Biochemist: A tryptophan stands out on a helix of our target, the Roadblock/LAMTOR2 domain-containing protein from Candidatus Lokiarchaeota.

The target sequence is: MMSNLEEYLENVCKKNIGISAIIVVGNEGLPIASFVDKNTDRTLIAAICAALRWIGKQFVGEIIAGNLKRILIDCSNGAILIQPLNHYGILIASCKSATLLNELDIELIQSFFSSNPPDSVNSIIM

The starting minibinder, 63 residues long, is: SRAEALREDIKVLKRAKENVREMLKSIPPGADPERRKSLKELEELLSKLIEVAEKLLEEEEAQ

Here is the predicted structure of the unmutated complex.
């Protein structure tokens, strides 16, 4: 199932060496587009993402009195970025290092969504 | 407002929980026990987070 958005995500991965996976989770909490390995459980990842973001919001609010912007998980063999895409949803990306994830042009990705709004009529499919 | 944000958060968490429940239903009994255990633990976590979020919403609306 290769949509215009999924082609775009593939190109983002090609242009940003080391980025291995991207999932976009829509406002309904479901993956709406992705470029990932076939064995990747996108719905599980979206559910984990929802839990992490909510916990992060509470943490930031209690300790700093601020608002959560993004979550970066840095580990020995890679990093994961969880980044809002304005009102379109949440971007989840993985790569070999946190430095490479920080170089993602979030504004450019948001511009693509402005020009190519995702289809949010998933109620038709049931 | 904080109450509106909490309502949206609860909506997202409830959808995530439902998605996990559907994933559990798709696993045949006795199949893939490590995945089943992980999904059950995630469902339980989401339930607890929803409970906390609903309590916070009640407190916010009482102000």
């Amino acid at each position: 199932m290769m949509s215009n958005l999924e082609e775009y995500l593939e190109n983002v991965c090609k242009k940003n060496i080391g980025i291995s996976a991207i999932i976009v989770v829509g406002n309904e909490g479901l993956p709406i587009a992705s470029f990932v390995d076939k064995n990747t459980d996108r719905t599980l990842i979206a559910a984990i993402c929802a839990a992490l973001r909510w916990i992060g919001k509470q943490f930031v609010g209690e300790i700093i009195a601020g608002n959560l912007k993004r979550i970066l998980i840095d580990c020995s063999n890679g990093a994961i970025l969880i980044q809002p895409l304005n009102h379109y949803g949440i971007l989840i990306a993985s790569c070999k290092s946190a430095t490479l994830l920080n170089e993602l042009d979030i504004e450019l990705i948001q511009s693509f969504f402005s020009s190519n709004p995702p289809d949010s009529v998933n109620s038709i499919i049931m | 407002s904080r109450a509106e944000a909490l309502r949206e958060d609860i909506k997202v968490l409830k959808r995530a929980k439902e998605n996990v429940r559907e994933m559990l239903k798709s696993i045949p009994p006795g199949a893939d026990p490590e995945r089943r255990k992980s999904l059950k633990e995630l469902e339980e976590l989401l339930s607890k987070l929803i409970e906390v979020a609903e309590k916070l919403l009640e407190e916010e609306e009482a102000q």

How does it meet that tryptophan, W54?

Structural biologist: The starting design can't be placed on the target with confidence. Every structure and outcome here is computed, and none is measured.

Biochemist: If you tried N19S/L49F in the binder, what would you anticipate for binding?

Structural biologist: A predicted improvement, making this the running best. The binder now takes a definite position. Its F49, on helix 2, rests against target A51, W54 and I55, while its S19, on helix 1, grazes target L30 and T43. An aromatic ring plausibly suits that hydrophobic patch, though either substitution could be responsible.

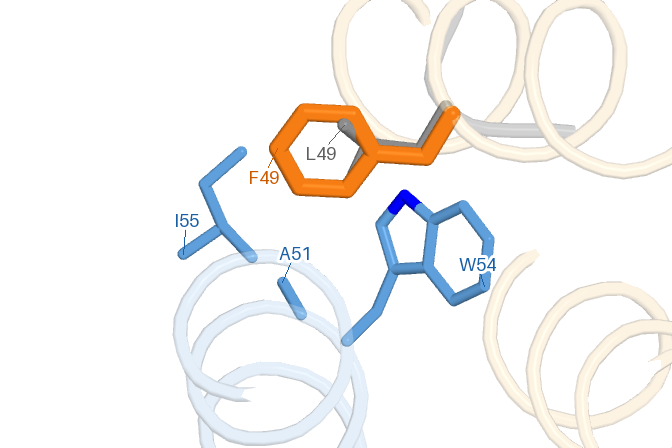
Binder L49F beside target A51, W54 and I55, with the old side chain gray, the new one orange and target residues blue. Throughout, dashed lines are the polar contacts of just the one model drawn; the description keeps to bonds found in a majority of the models.

Biochemist: Is adding R15Q/V52D a neutral change?

Structural biologist: No, it's predicted to be highly beneficial, and both carry forward. Binder R15 lies against target E28 and L30; Q15 keeps only L30, and binder K11 picks up E28. On helix 2, V52 brushes target W54, whereas D52 has no lasting contact. The shorter glutamine may make room for K11, but these small shifts hardly explain so large a gain.

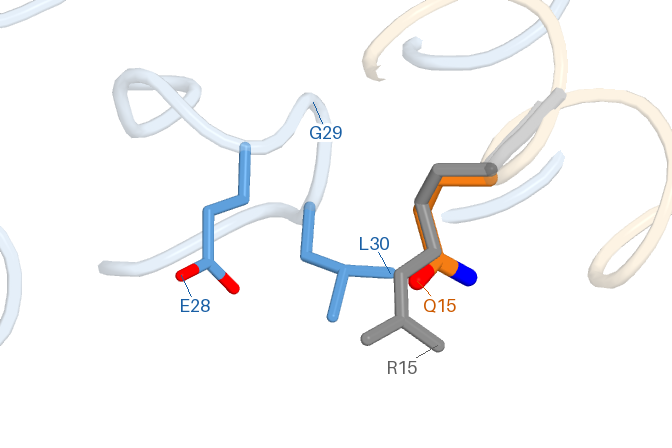
Binder R15Q with target E28, G29 and L30.

Biochemist: Does it bind better with S19M/F49I/A53K?

Structural biologist: No, far worse in the prediction, with no reliable placement. The binder gives up its F49 ring, puts a charge where A53 meets target W54, and enlarges S19. Any of these could spoil the fit.

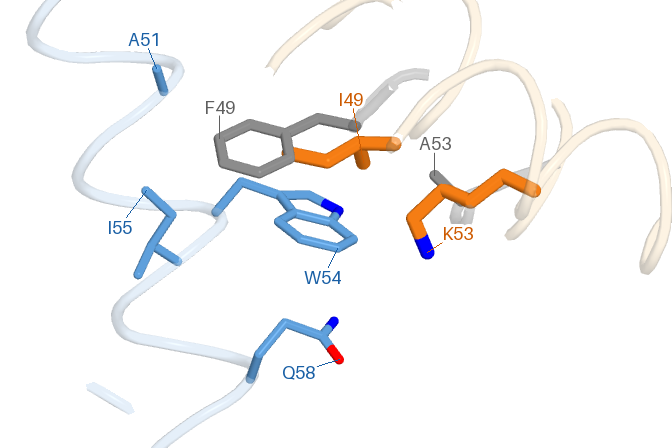
Binder F49I/A53K with target A51, W54, I55 and Q58.

Biochemist: If E8Q/L42F were made, would binding suffer?

Structural biologist: No, predicted binding improves, and this becomes the running best. On helix 1, E8 has no stable partner, but Q8 hydrogen-bonds to the backbone of target N27. On helix 2, L42 only skims target L44, A47 and I48, while F42 settles against them and A51. The larger ring seems to fill that nonpolar surface better, though the hydrogen bond may also contribute. Binder V12 gains target A50, and binder L46 loses target A51.

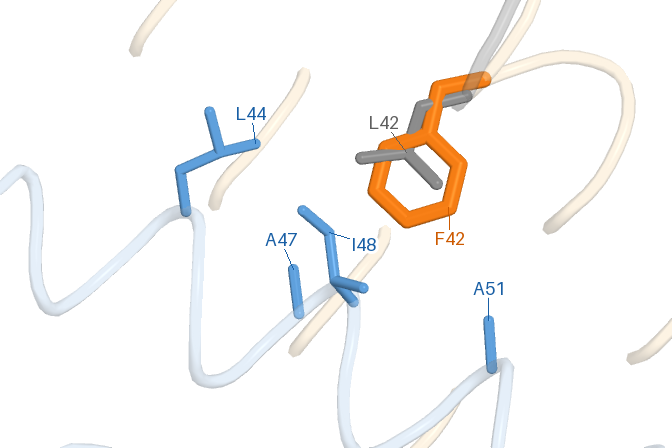
Binder L42F with target L44, A47, I48 and A51.

Biochemist: What would you anticipate from K17R/E43A/K48E?

Structural biologist: Essentially no predicted change, so the running best stands. None of these binder positions engages the target before or after.

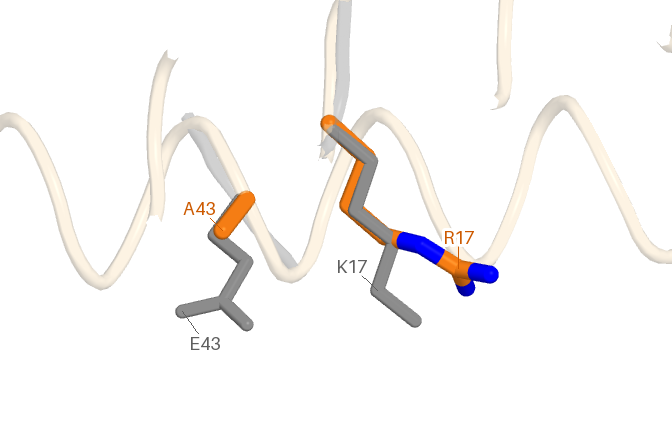
Binder K17R/E43A, with no target residue near enough to draw.

Biochemist: Is A16L/S19K neutral?

Structural biologist: No, it's computed to be severely detrimental, leaving no trustworthy arrangement. In the running best, binder A16 sits against target A47, with binder S19 close to target L30 and T43. I infer that longer side chains crowd this face of helix 1.

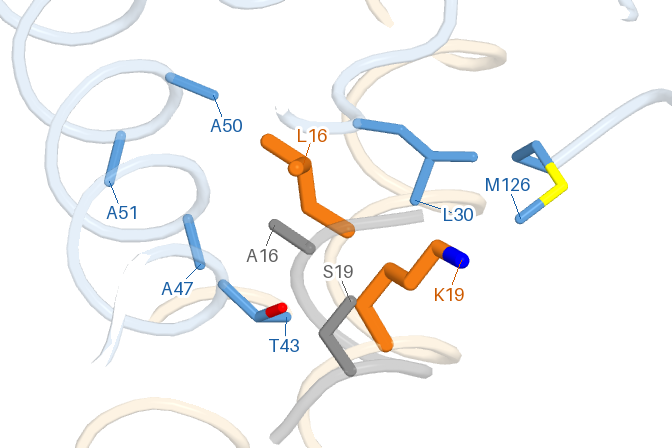
Binder A16L/S19K with target residues including L30, T43 and A47.

Biochemist: Does V12W/M23Y make it bind better?

Structural biologist: No, the prediction is about the same, and neither is kept. Binder V12 touches target G29 and A50; W12 touches G29 and I90 and hydrogen-bonds to the G26 backbone. Binder M23 covers target T43 and L44, while Y23 covers D41 and L44. Binder D9 gains target K57, but binder R35 loses its salt bridge to target D41, and binder F42 loses target L44. Gains and losses may cancel.

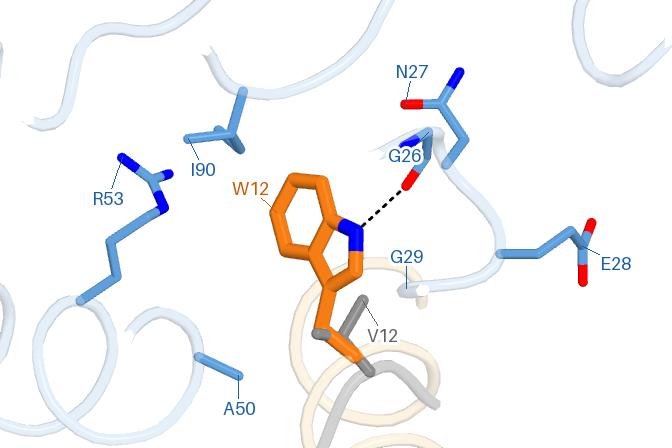
Binder V12W with target residues including G26, G29, A50 and I90.

Biochemist: Would binding suffer with A5E/E43A?

Structural biologist: No, it's expected to hold steady. Neither binder position has a persistent target contact with either side chain, and the running best is unchanged.

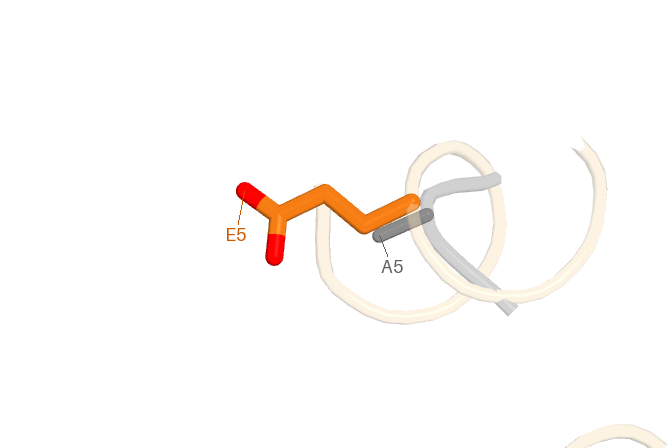
Binder A5E, with no target residue within drawing range.

Biochemist: What outcome would you expect from L39R/A53Q?

Structural biologist: A steep predicted decline, with the binder's position now uncertain. On helix 2, L39 lightly touches target L44, and A53 lies against target W54. Long polar replacements probably suit those hydrophobic neighbours poorly, though I can't separate their effects.

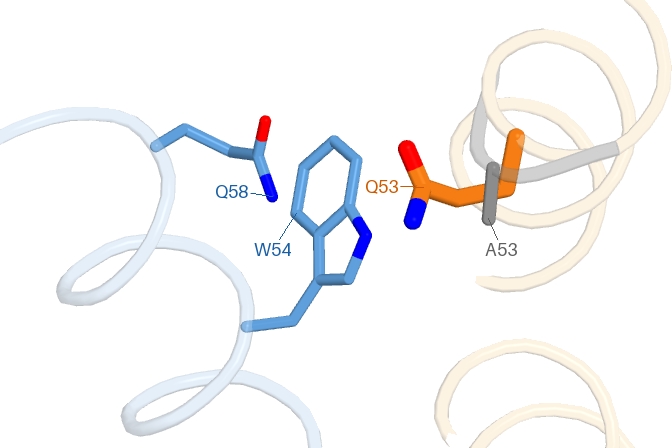
Binder A53Q with target W54 and Q58.

Biochemist: Is Q8H/S19N/L24I neutral as far as binding goes?

Structural biologist: No, it's modelled as strongly detrimental. Binder H8 keeps the hydrogen bond to target N27, and position 24 stays out of contact. Binder N19 presses on target T43, which S19 only grazes, and binder V12 loses target A50. Asparagine might nudge helix 1 out of place, but the contacts don't clearly account for the size of the drop.

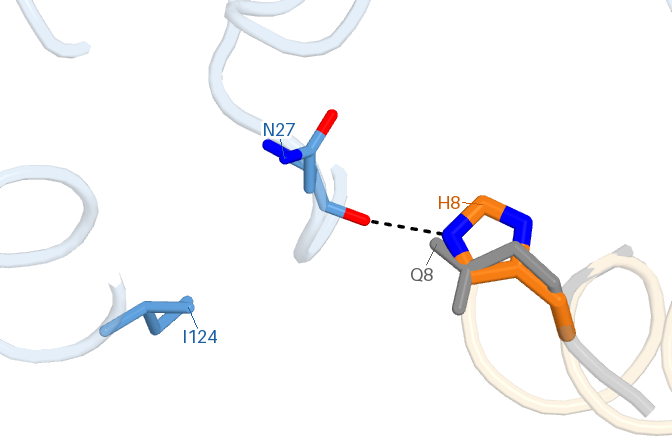
Binder Q8H with target N27 and I124.

Biochemist: Is binding better with V12S/S19Y?

Structural biologist: No, it's predicted to be much worse. Binder position 12 trades target G29 and A50 for E28. Binder Y19 leans on target P31 and T43, and binder Q8 adds packing against target N27. New contacts evidently needn't help: losing valine's nonpolar fit, or accommodating tyrosine, may cost more.

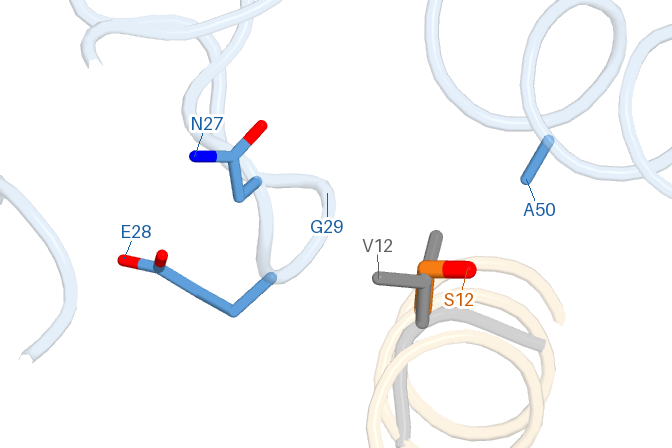
Binder V12S with target N27, E28, G29 and A50.

Biochemist: Would Q8W/L13W/S19Y hurt binding?

Structural biologist: Yes, predicted binding suffers badly, and no convincing complex emerges. Large rings replace the binder's hydrogen-bonding Q8, its small S19, and its L13, which nestles against target W54. Together they may be too bulky for this face of helix 1.

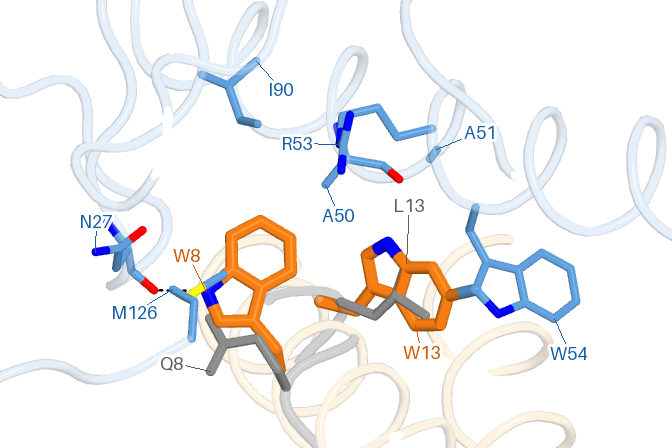
Binder Q8W/L13W with target residues including N27, A50, R53 and W54.

Biochemist: What would you anticipate with M23T/F49A?

Structural biologist: A decline in predicted binding. Binder T23 leaves target T43 and L44 and just reaches D41, while binder A49 keeps target W54 but loses A51 and I55. Binder L39 and L46 gain target L44 and A51, respectively, but binder V12, R35 and F42 lose target A50, D41 and L44. The smaller side chains probably leave hydrophobic surface poorly covered.

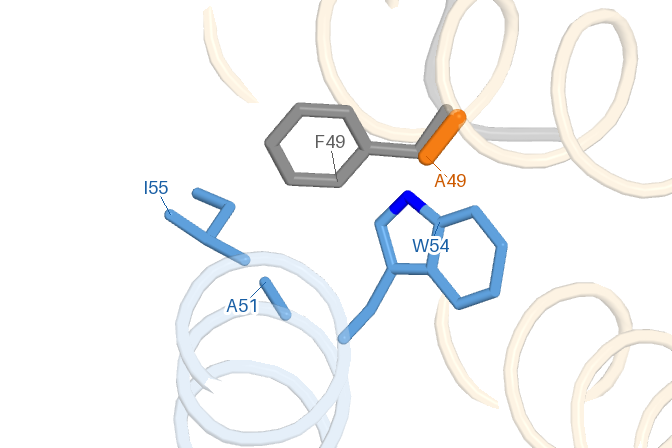
Binder F49A with target A51, W54 and I55.

Biochemist: Is A5E/K17R/K48E a neutral change?

Structural biologist: No, it's predicted to be beneficial, and this variant becomes the running best. None of these binder positions holds a target contact before or after, so contacts don't explain it. Each substitution also appears in an earlier neutral variant alongside E43A. Overall charge or helix stability might matter, but that's conjecture.

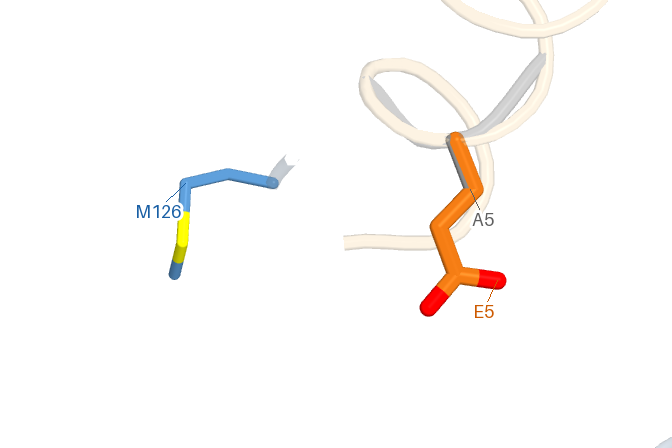
Binder A5E with target M126.

Biochemist: Does it bind better with R35E/F42E?

Structural biologist: No, the computed result is far worse. On helix 2, E35 loses arginine's salt bridge to target D41, and E42 only skims target A47, I48 and A51, where phenylalanine fits closely. Placing one carboxylate near an aspartate and another on a nonpolar surface is probably costly.

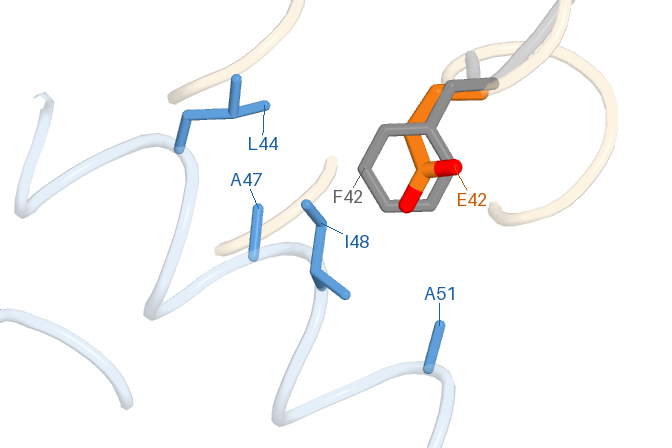
Binder F42E with target L44, A47, I48 and A51.

Biochemist: If A16D/R35A/L39K were made, would binding suffer?

Structural biologist: Yes, greatly, according to the prediction. Binder D16 still meets target A47, presumably burying a charge. Binder A35 can't bridge to target D41, and binder K39 loses leucine's light touch on target L44. A new contact between binder L13 and target A50 doesn't compensate.

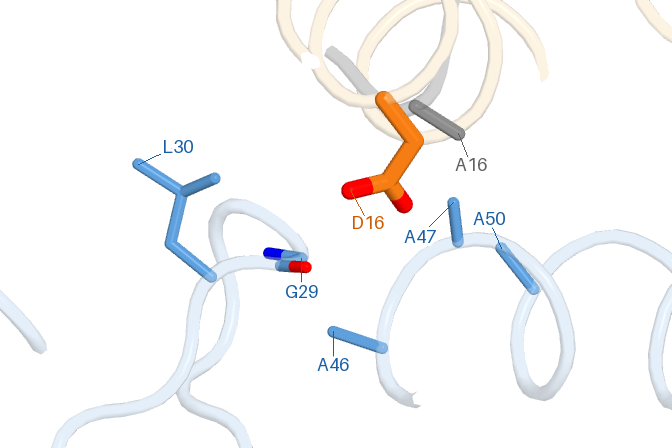
Binder A16D with target G29, L30, A46, A47 and A50.

Biochemist: What would you expect from Q15R/F42L?

Structural biologist: A predicted decline. Both restore starting residues. Binder R15 contacts target L30, as Q15 does, but binder L42 only brushes target L44, A47, I48 and A51, although binder L46 regains A51. Looser packing without the ring is a plausible cause, but arginine may share the blame.

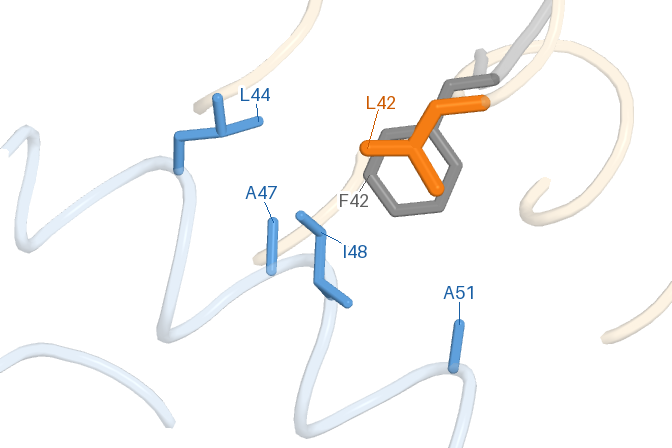
Binder F42L with target L44, A47, I48 and A51.

Biochemist: Which design is best overall?

Structural biologist: The one carrying A5E/E8Q/R15Q/K17R/N19S/L42F/K48E/L49F/V52D. It's predicted to bind far better than the start, with a confidently modelled interface.

Its sequence is: SRAEELRQDIKVLKQARESVREMLKSIPPGADPERRKSLKEFEELLSEFIEDAEKLLEEEEAQ

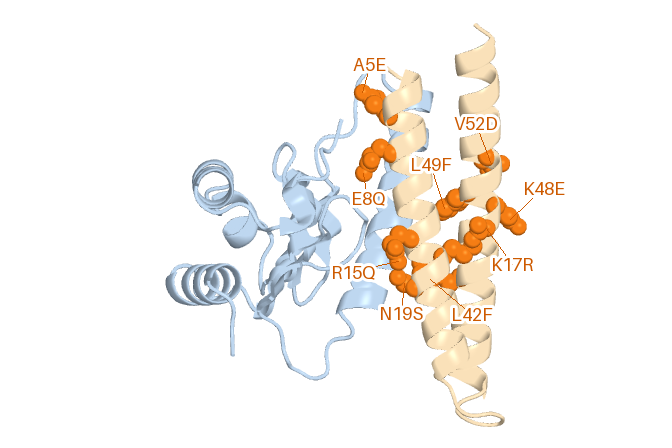
The whole final complex, with the target pale blue, the binder pale orange and side chains that differ from the start as orange spheres.

Biochemist: So what does this target want from a binder?

Structural biologist: The predictions favor hydrophobic cover along the target helix from T43 to I55. Binder F42 and F49 supply aromatic rings, M23 covers the T43 end, and binder L6, L13, A53 and L56 gather around target W54. They also favor compact side chains at binder V12, A16 and S19. Every variant that enlarges S19 fares far worse, though always alongside other substitutions.

Around the rim, the favored design has Q8 bonding to the target's N27 backbone, Q15 against target L30, and salt bridges from binder D9, K11 and R35 to target K57, E28 and D41, respectively.

No substitution is tested alone, but the predictions argue against shrinking either phenylalanine, removing R35, crowding binder positions 16 and 19, or putting charged or long polar side chains at 16, 39, 42 and 53.